# Designing a minibinder for L-ectoine synthase

The target is L-ectoine synthase, from Roseobacteraceae.

Target sequence: MNPKEQTMIVRSLTDIANTDRDVSGPGWKSRRLLLASDGMGFSMTDTIIEDGATLELEYKHHLEACYCIAGRGEVTLAGENNWQPLEPFTVYALDKNDRHQVRAIGGDLRLVCAFNPPLSGQEVHRSDGSYAPLDS
Starting minibinder sequence: QNTVRVTKRVLARGGFGAPERQFRRAYRAAGGDDSEDEFRRLLRRARREFRRAMNELDPDDTVTFPIV

Predicted structure:
Amino acid sequence: MNPKEQTMIVRSLTDIANTDRDVSGPGWKSRRLLLASDGMGFSMTDTIIEDGATLELEYKHHLEACYCIAGRGEVTLAGENNWQPLEPFTVYALDKNDRHQVRAIGGDLRLVCAFNPPLSGQEVHRSDGSYAPLDS
Amino acid sequence: QNTVRVTKRVLARGGFGAPERQFRRAYRAAGGDDSEDEFRRLLRRARREFRRAMNELDPDDTVTFPIV
Repeated sequence: MNPKEQTMIVRSLTDIANTDRDVSGPGWKSRRLLLASDGMGFSMTDTIIEDGATLELEYKHHLEACYCIAGRGEVTLAGENNWQPLEPFTVYALDKNDRHQVRAIGGDLRLVCAFNPPLSGQEVHRSDGSYAPLDS
Repeated sequence: QNTVRVTKRVLARGGFGAPERQFRRAYRAAGGDDSEDEFRRLLRRARREFRRAMNELDPDDTVTFPIV
């Protein structure tokens, strides 16, 4: 950090690589460019969903908007099976904290996601206490 | 609860790499110290279970993981 010379935040994926802001799991990567601690009133991530992966997500306390910047995918509200196509320069927004599924089609899907209020980066999305693959 | 469902084909390319990273992160989030012998033992068990599960699957079968 260069506090005497900084009047704004400039942060790249290179800056956060291999830090606590660079998080991944099977089929996904989340690069947390802005978090609650940054004081912006929202958070912003660079997210990759790998080809062959489908995420099911619900953020009960955050509105979320995701902007596709590369690749292709599909999104639906959970339980509706009404998959809407995602291609570069398309946004989708969960304006009612909606549970939804999103998947990559024909290659990796890359999204820029904003959350209001911001994510802290310390959120734990627990299963039934298992950290092994779930039967589904 | 947030989850990801991935095909065996995708998992096979990366092996236990991404599952291990998630397992370690979840362990730390729950307050665990990943330098302890207990963690090493749990990780070895998780790796064996992963290998066994993968051996039972066809390429288009899927596996579901929690998102942490």

Every structure here, and every verdict on binding, is a computational call that rests on how a structure prediction model rates the modelled interface; nothing is measured.

## The paired strands

What follows from valine in place of Asn2, alanine in place of Arg5 and isoleucine in place of Thr64? The parent, meaning the best design so far, is the starting design. Its Asn2 packs against the target's Leu57, and its side chain hydrogen-bonds to the backbone of Glu58. Arg5 and Thr64 pair backbone to backbone with the target's Thr54 and Leu134, and also pack on them.

Prediction: the three mutations together are strongly deleterious, and the parent stays. The model finds no dependable placement for this variant, so its new contacts cannot be read. One likely factor is that valine has no side-chain group to replace asparagine's hydrogen bond, but the trial cannot separate the three.

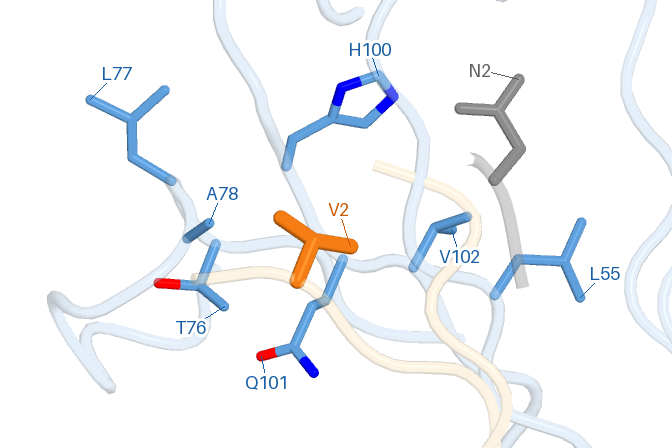
Valine in place of Asn2, with the target's Leu55 and His100 among the residues drawn, the variant laid onto the earlier design's pose; old side chain gray, new one orange, target residues blue. Throughout, dashed lines are the polar contacts of just the one model drawn; some don't hold up in repeat predictions, and the text doesn't count them.

## Helix 2 across from Ser24 and Tyr131

What does tyrosine in place of Arg21 do? In the parent, Arg21 sits on helix 2 and hydrogen-bonds to the target's Ser24.

Prediction: this single mutation is harmful, so Arg21 is kept. The new tyrosine packs on the target's Asn18 and Thr19 instead. Elsewhere, the binder's Phe16 gains packing on Tyr131, and the side chain of Arg25 bonds to the backbone of Gly121. These gains do not rescue the variant; the lost bond to Ser24 probably matters, since tyrosine puts a large aromatic ring where a charged group had a polar partner.

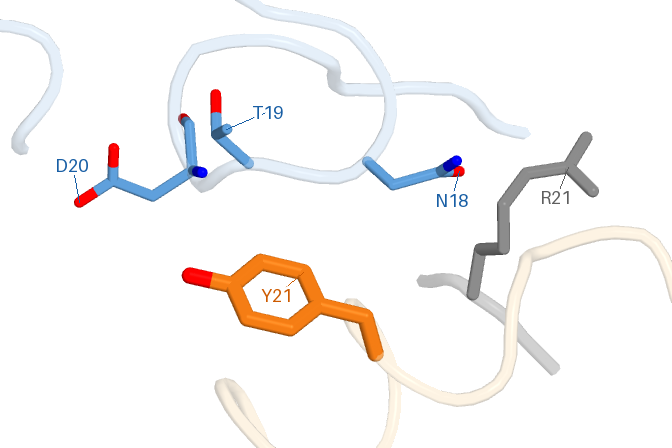
Tyrosine in place of Arg21, with the target's Asn18, Thr19 and Asp20, the old binder laid onto the new pose.

How does the interface respond to isoleucine in place of Phe23, tyrosine in place of Arg25 and tyrosine in place of Phe50? In the parent, Phe23 packs on the target's Tyr131. Arg25 packs on Val23, and its side chain hydrogen-bonds to the backbone of Ser24. Phe50, on helix 3, only grazes Pro133.

Prediction: the combination is expected to be strongly harmful, and the parent is unchanged. Again the model gives no pose worth reading. Tyrosine lacks arginine's positive charge, which may weaken the polar contact at position 25, yet the blame cannot be assigned to any one mutation.

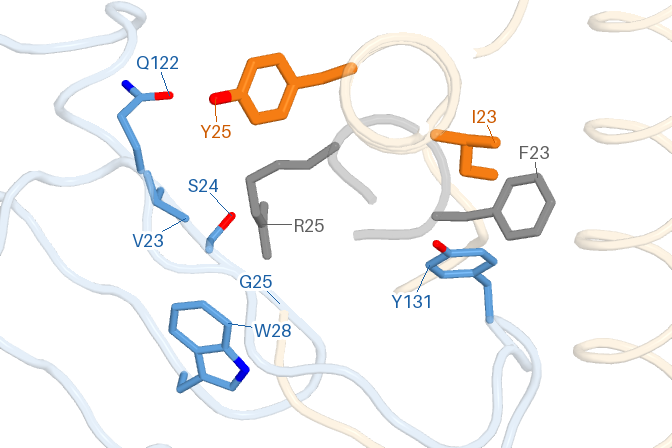
Tyrosine in place of Arg25 and isoleucine in place of Phe23, with the target's Val23, Ser24 and Tyr131 among the residues drawn, the variant laid onto the earlier design's pose.

## Strand 1 and the chain end

What happens with threonine in place of Arg5, valine in place of Gln22 and alanine in place of Val68? Arg5 pairs through its backbone with the target's Thr54 and packs on it. Gln22 lies lightly against Ser24, Gly25, Pro26 and Trp28, while Val68, at the end of the chain, has only slight contact with Val23, Trp28, Val124 and His125.

Prediction: strongly deleterious as a set; none of the three is carried forward. The variant has no trustworthy pose. The parent's contacts do not explain so large a loss, because two of the three positions touch the target only lightly.

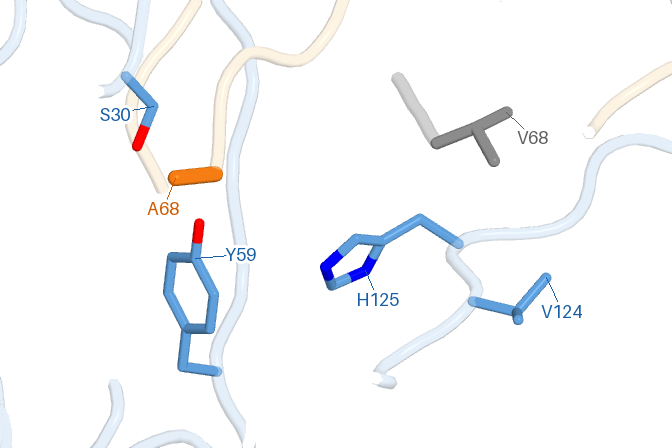
Alanine in place of Val68, with the target's Ser30, Tyr59, Val124 and His125, the variant laid onto the earlier design's pose.

What about leucine in place of Asn2, tyrosine in place of Pro19 and methionine in place of Val68? Asn2 still holds Leu57 and the backbone of Glu58. Pro19, on helix 2, packs on the target's Pro26, and Val68 keeps its slight contacts.

Prediction: the model expects strong harm, and the parent remains. No reliable arrangement emerges. Leucine, like valine, cannot supply asparagine's side-chain hydrogen bond, which may contribute; the effects of the other two mutations stay mixed in.

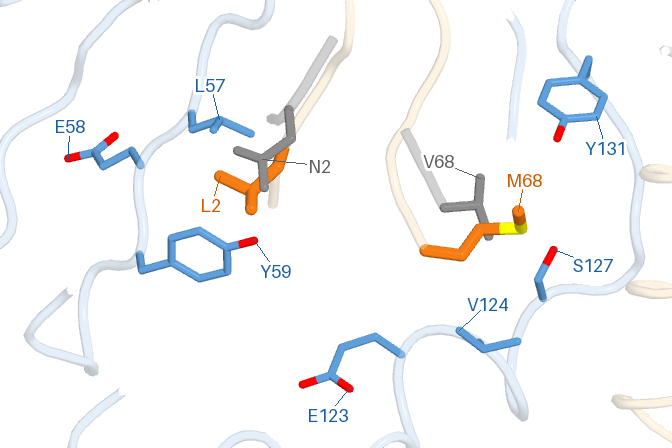
Leucine in place of Asn2 and methionine in place of Val68, with the target's Leu57, Glu58 and Val124 among the residues drawn.

What if threonine stands in place of Val4, lysine in place of Arg25 and isoleucine in place of Val68? Val4 packs on the target's Trp28 and Leu55. Arg25 packs on Val23 and bonds to the backbone of Ser24, and Val68 again makes only light contact.

Prediction: taken together, these mutations are strongly deleterious, and the parent holds. The new contacts cannot be read with confidence. Threonine is more polar than valine and faces two largely nonpolar side chains, a plausible but unisolated cause.

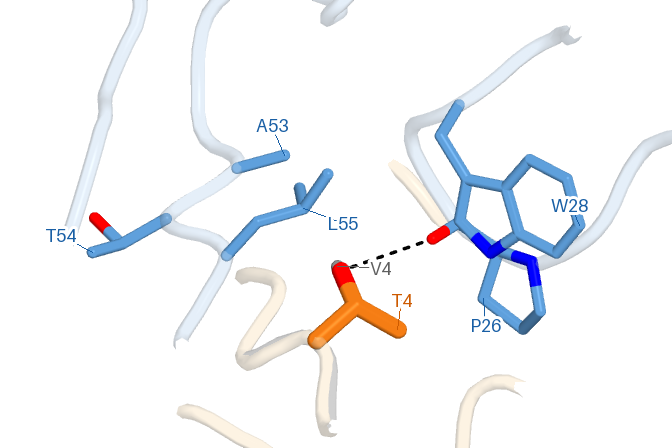
Threonine in place of Val4, with the target's Trp28, Thr54 and Leu55 among the residues drawn.

## Strand 1, helix 3 and strand 2

What do threonine in place of Arg5, leucine in place of Ala46 and arginine in place of Glu49 do together? Arg5 pairs with and packs on the target's Thr54. On helix 3, Ala46 has no steady contact with the target, and Glu49 just reaches Ala132.

Prediction: the set is beneficial, and all three mutations pass into a new parent. Thr5 keeps the backbone pairing with Thr54, Leu46 packs on Pro133, and Arg49 packs on Leu134 and forms a salt bridge with Asp135. Val63 gains packing on Leu134, while Thr64 loses its backbone pairing there and Pro66 its packing. Arginine's charge is opposite to that of Asp135, which probably helps, though the three are not tested apart.

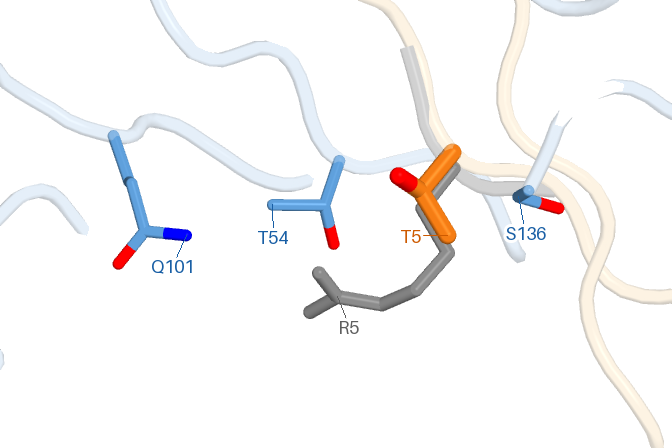
Threonine in place of Arg5, with the target's Thr54, Gln101 and Ser136.

What comes of threonine in place of Val6, serine in place of Ala18 and tyrosine in place of Thr64? In the new parent, Val6 packs on the target's Pro26 and Ala53, and Ala18 on Gly25 and Pro26. Thr64 makes faint contact with Ala132, Pro133 and Asp135.

Prediction: strongly harmful in combination, so the parent keeps all three original residues. No settled pose is available. Threonine and serine are more polar than the residues they replace, which may suit the surface around Pro26 less well; the share of each mutation is unknown.

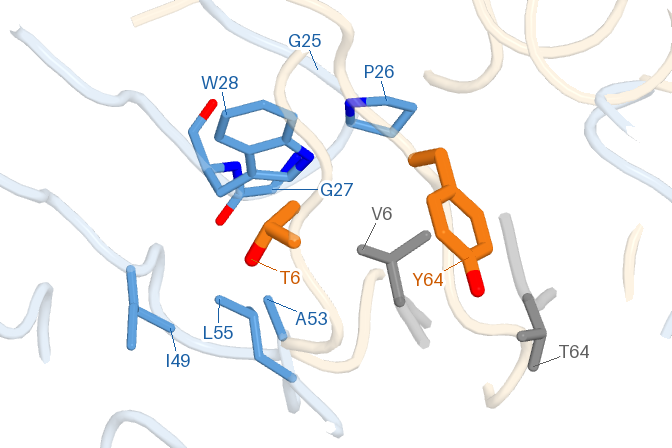
Threonine in place of Val6 and tyrosine in place of Thr64, with the target's Pro26, Trp28 and Ala53 among the residues drawn, the variant laid onto the earlier design's pose.

## Arg25 and helix 3

What does isoleucine in place of Arg25 change? In the parent, Arg25 packs on the target's Val23 and its side chain hydrogen-bonds to the backbone of Gly121. It also sits near Arg32, a residue of like charge.

Prediction: this lone mutation is strongly deleterious, and Arg25 stays. Although it removes the like-charge pair, the model no longer places the binder with confidence. Isoleucine cannot make the side-chain hydrogen bond, the likeliest reason the parent's arginine is favored.

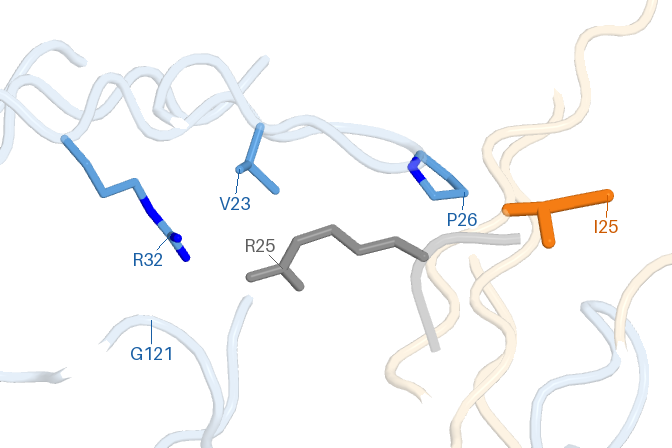
Isoleucine in place of Arg25, with the target's Val23, Pro26, Arg32 and Gly121, the variant laid onto the earlier design's pose.

How do arginine in place of Thr5, asparagine in place of Leu46 and glutamate in place of Arg49 fare? Thr5 pairs with the target's Thr54, Leu46 packs on Pro133, and Arg49 packs on Leu134 and bridges to Asp135.

Prediction: harmful as a group; the parent is retained. Arg5 keeps the backbone pairing and Asn46 hydrogen-bonds to Ser130, but Glu49 is left with a faint touch on Ala132. The pose shifts, and both Ala18 and Pro19 lose their packing on Pro26. Glutamate shares the negative charge of Asp135, so it cannot replace the salt bridge, a probable part of the cost.

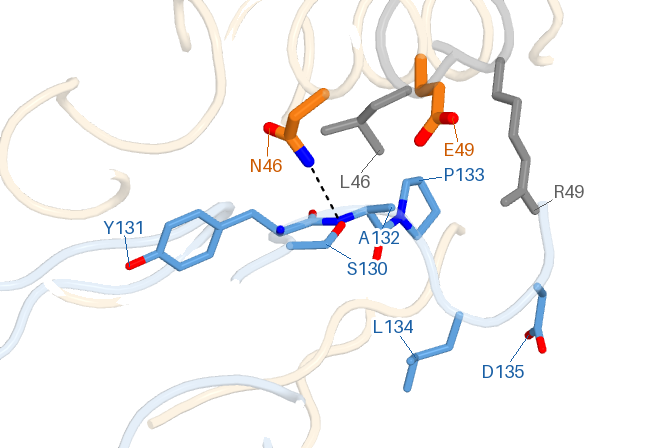
Asparagine in place of Leu46 and glutamate in place of Arg49, with the target's Ser130, Pro133 and Asp135 among the residues drawn.

## The chain end and helix 2

What is the effect of proline in place of Val68? The parent's Val68 packs on the target's Val124.

Prediction: deleterious, so the valine remains. Pro68 actually touches more, packing on Val23, Glu123 and Val124. But the pose shifts: Asn2 loses both Leu57 and its bond to Glu58, and Thr3 pairs with Glu58 rather than Glu56. The disturbed strand 1 contacts may outweigh the local gain.

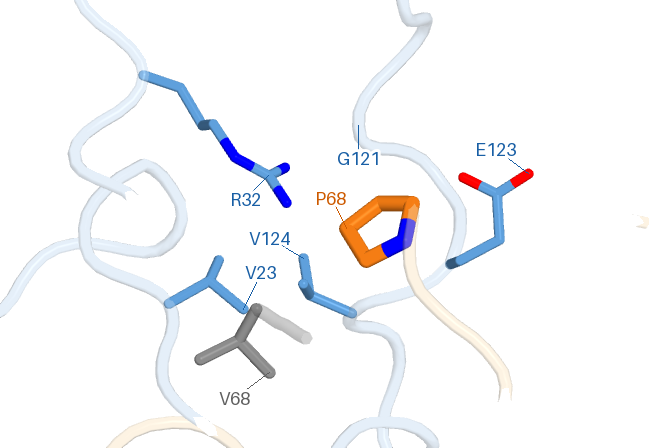
Proline in place of Val68, with the target's Val23, Glu123 and Val124 among the residues drawn, the old binder laid onto the new pose.

What does leucine in place of Ala26 bring? Ala26, on helix 2, packs on the target's Tyr131.

Prediction: the mutation is harmful, and the parent keeps its alanine. Leu26 reaches Asp128, Gly129 and Tyr131, yet the pose shifts, and Ala18 and Pro19 lose their packing on Pro26. Leucine's extra bulk may push the helix out of its earlier position.

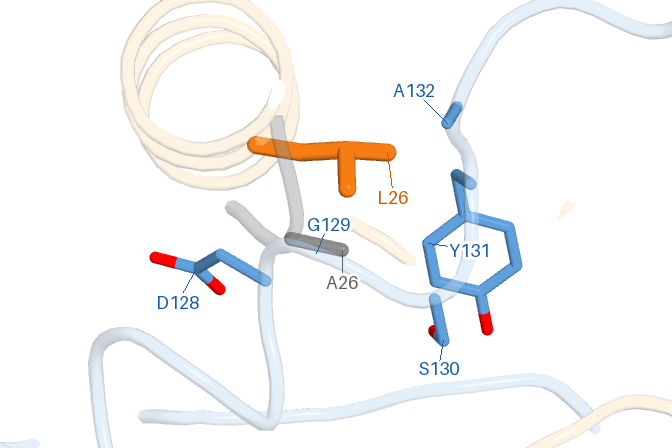
Leucine in place of Ala26, with the target's Asp128, Gly129 and Tyr131 among the residues drawn.

What about leucine in place of Phe23? Phe23 packs on the target's Tyr131.

Prediction: beneficial, and Leu23 enters the new parent. Leucine still packs on Tyr131. Arg49 gains Pro133 and Thr64 gains Leu134, while Ala18 loses Gly25 and Val63 loses Leu134. Leucine is nonpolar too, which fits the preserved packing, but the contacts do not clearly explain the improvement.

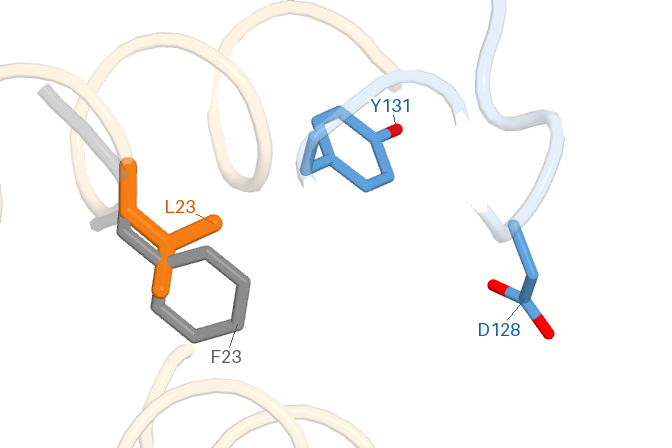
Leucine in place of Phe23, with the target's Asp128 and Tyr131.

## Strand 1 and helix 2 together

What follows from arginine in place of Thr5, phenylalanine in place of Leu23 and aspartate in place of Glu36? Thr5 pairs with the target's Thr54 and Leu23 packs on Tyr131; Glu36, in a loop, has no steady contact with the target.

Prediction: jointly deleterious, leaving the parent as it is. Positions 5 and 23 keep the same partners, and Asp36 still has none. Arg49 gains packing on Leu134 and a side-chain bond to its backbone, while Thr64 loses its packing there. This mixed exchange does not explain the result.

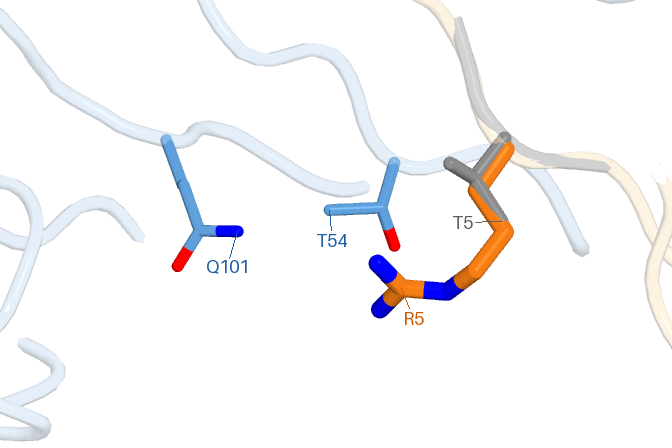
Arginine in place of Thr5, with the target's Thr54 and Gln101.

What do leucine in place of Pro19, leucine in place of Ala29 and glutamate in place of Asp60 do? Pro19 packs on the target's Pro26, Ala29 has only slight contact with Val124, and Asp60 makes no steady contact.

Prediction: strongly beneficial together, and all three join the new parent. Leu19 still packs on Pro26, Leu29 now packs on Gln122, and Glu60 remains without a partner. The side chain of Gln22 bonds to the backbone of Ser24, in exchange for its earlier bond to Trp28. Leucine's larger nonpolar side chain plausibly helps at position 29, but the trial cannot divide the credit.

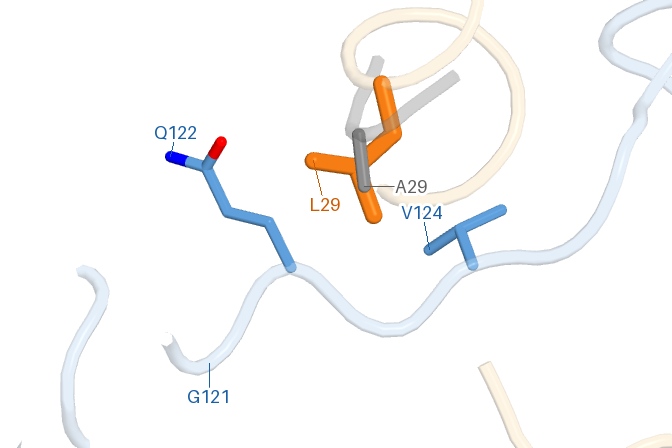
Leucine in place of Ala29, with the target's Gly121, Gln122 and Val124.

## The end of strand 2

What happens with valine in place of Pro66? Pro66 packs on the target's Tyr131 and Leu134, and its backbone hydrogen-bonds to Tyr131.

Prediction: harmful, so the proline stays. Val66 packs on His125 instead. Tyr27 also loses Gly129, and Val68 loses Tyr131. The loss of contacts around Tyr131 is the probable reason.

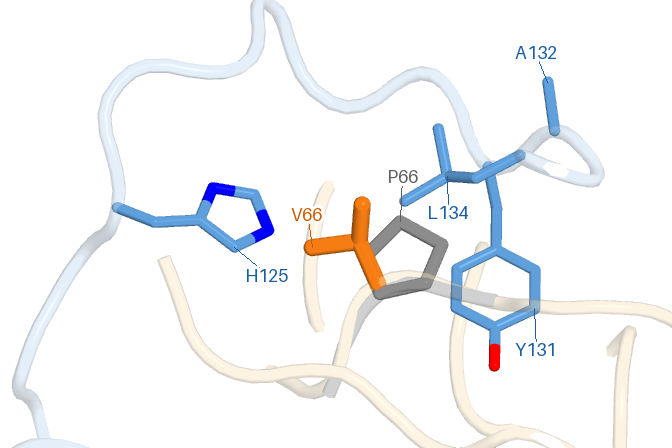
Valine in place of Pro66, with the target's His125, Tyr131, Ala132 and Leu134.

## The best design

The overall best is the parent that carries Thr5, Leu19, Leu23, Leu29, Leu46, Arg49 and Glu60. It is predicted to be strongly improved over the starting design.

Final minibinder sequence: QNTVTVTKRVLARGGFGALERQLRRAYRLAGGDDSEDEFRRLLRRLRRRFRRAMNELDPEDTVTFPIV

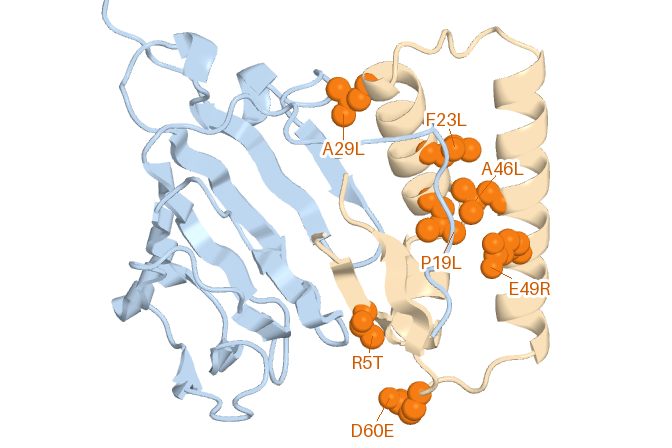
The whole final complex, with the target pale blue, the binder pale orange and the side chains that differ from the start shown as orange spheres.

## What this target wants from a binder

The predictions favor a first strand whose backbone pairs with the target's Gly52, Thr54 and Glu56. Along it, small nonpolar side chains at positions 4 and 6 suit the surface formed by Trp28, Leu55, Pro26 and Ala53; threonine at either appears only in failing combinations. Asn2 is worth keeping for its bond to Glu58, although its replacements were never tested alone. Position 5 is less clear: threonine appears in both a failing set and a successful one.

On helix 2, the clearest evidence supports arginine at 21 and 25, which give polar contacts to Ser24 and Gly121, and a small alanine at 26. Leucine is favored over phenylalanine at 23, against Tyr131. Leucines at 19 and 29 belong to a successful set, but neither is proven alone.

Near Asp135, a positive side chain at 49 looks better than a negative one, with leucine at 46 as its untested partner. At the far end, the predictions favor Pro66 and Val68 over the single replacements tried, and Thr64 for its pairing with Leu134.

What to avoid, on this evidence, is nonpolar replacement of Arg25, extra bulk at 26, and any change judged only by its local contacts. Proline at 68 and leucine at 26 both touch more of the target, yet both shift the pose and are predicted to weaken binding.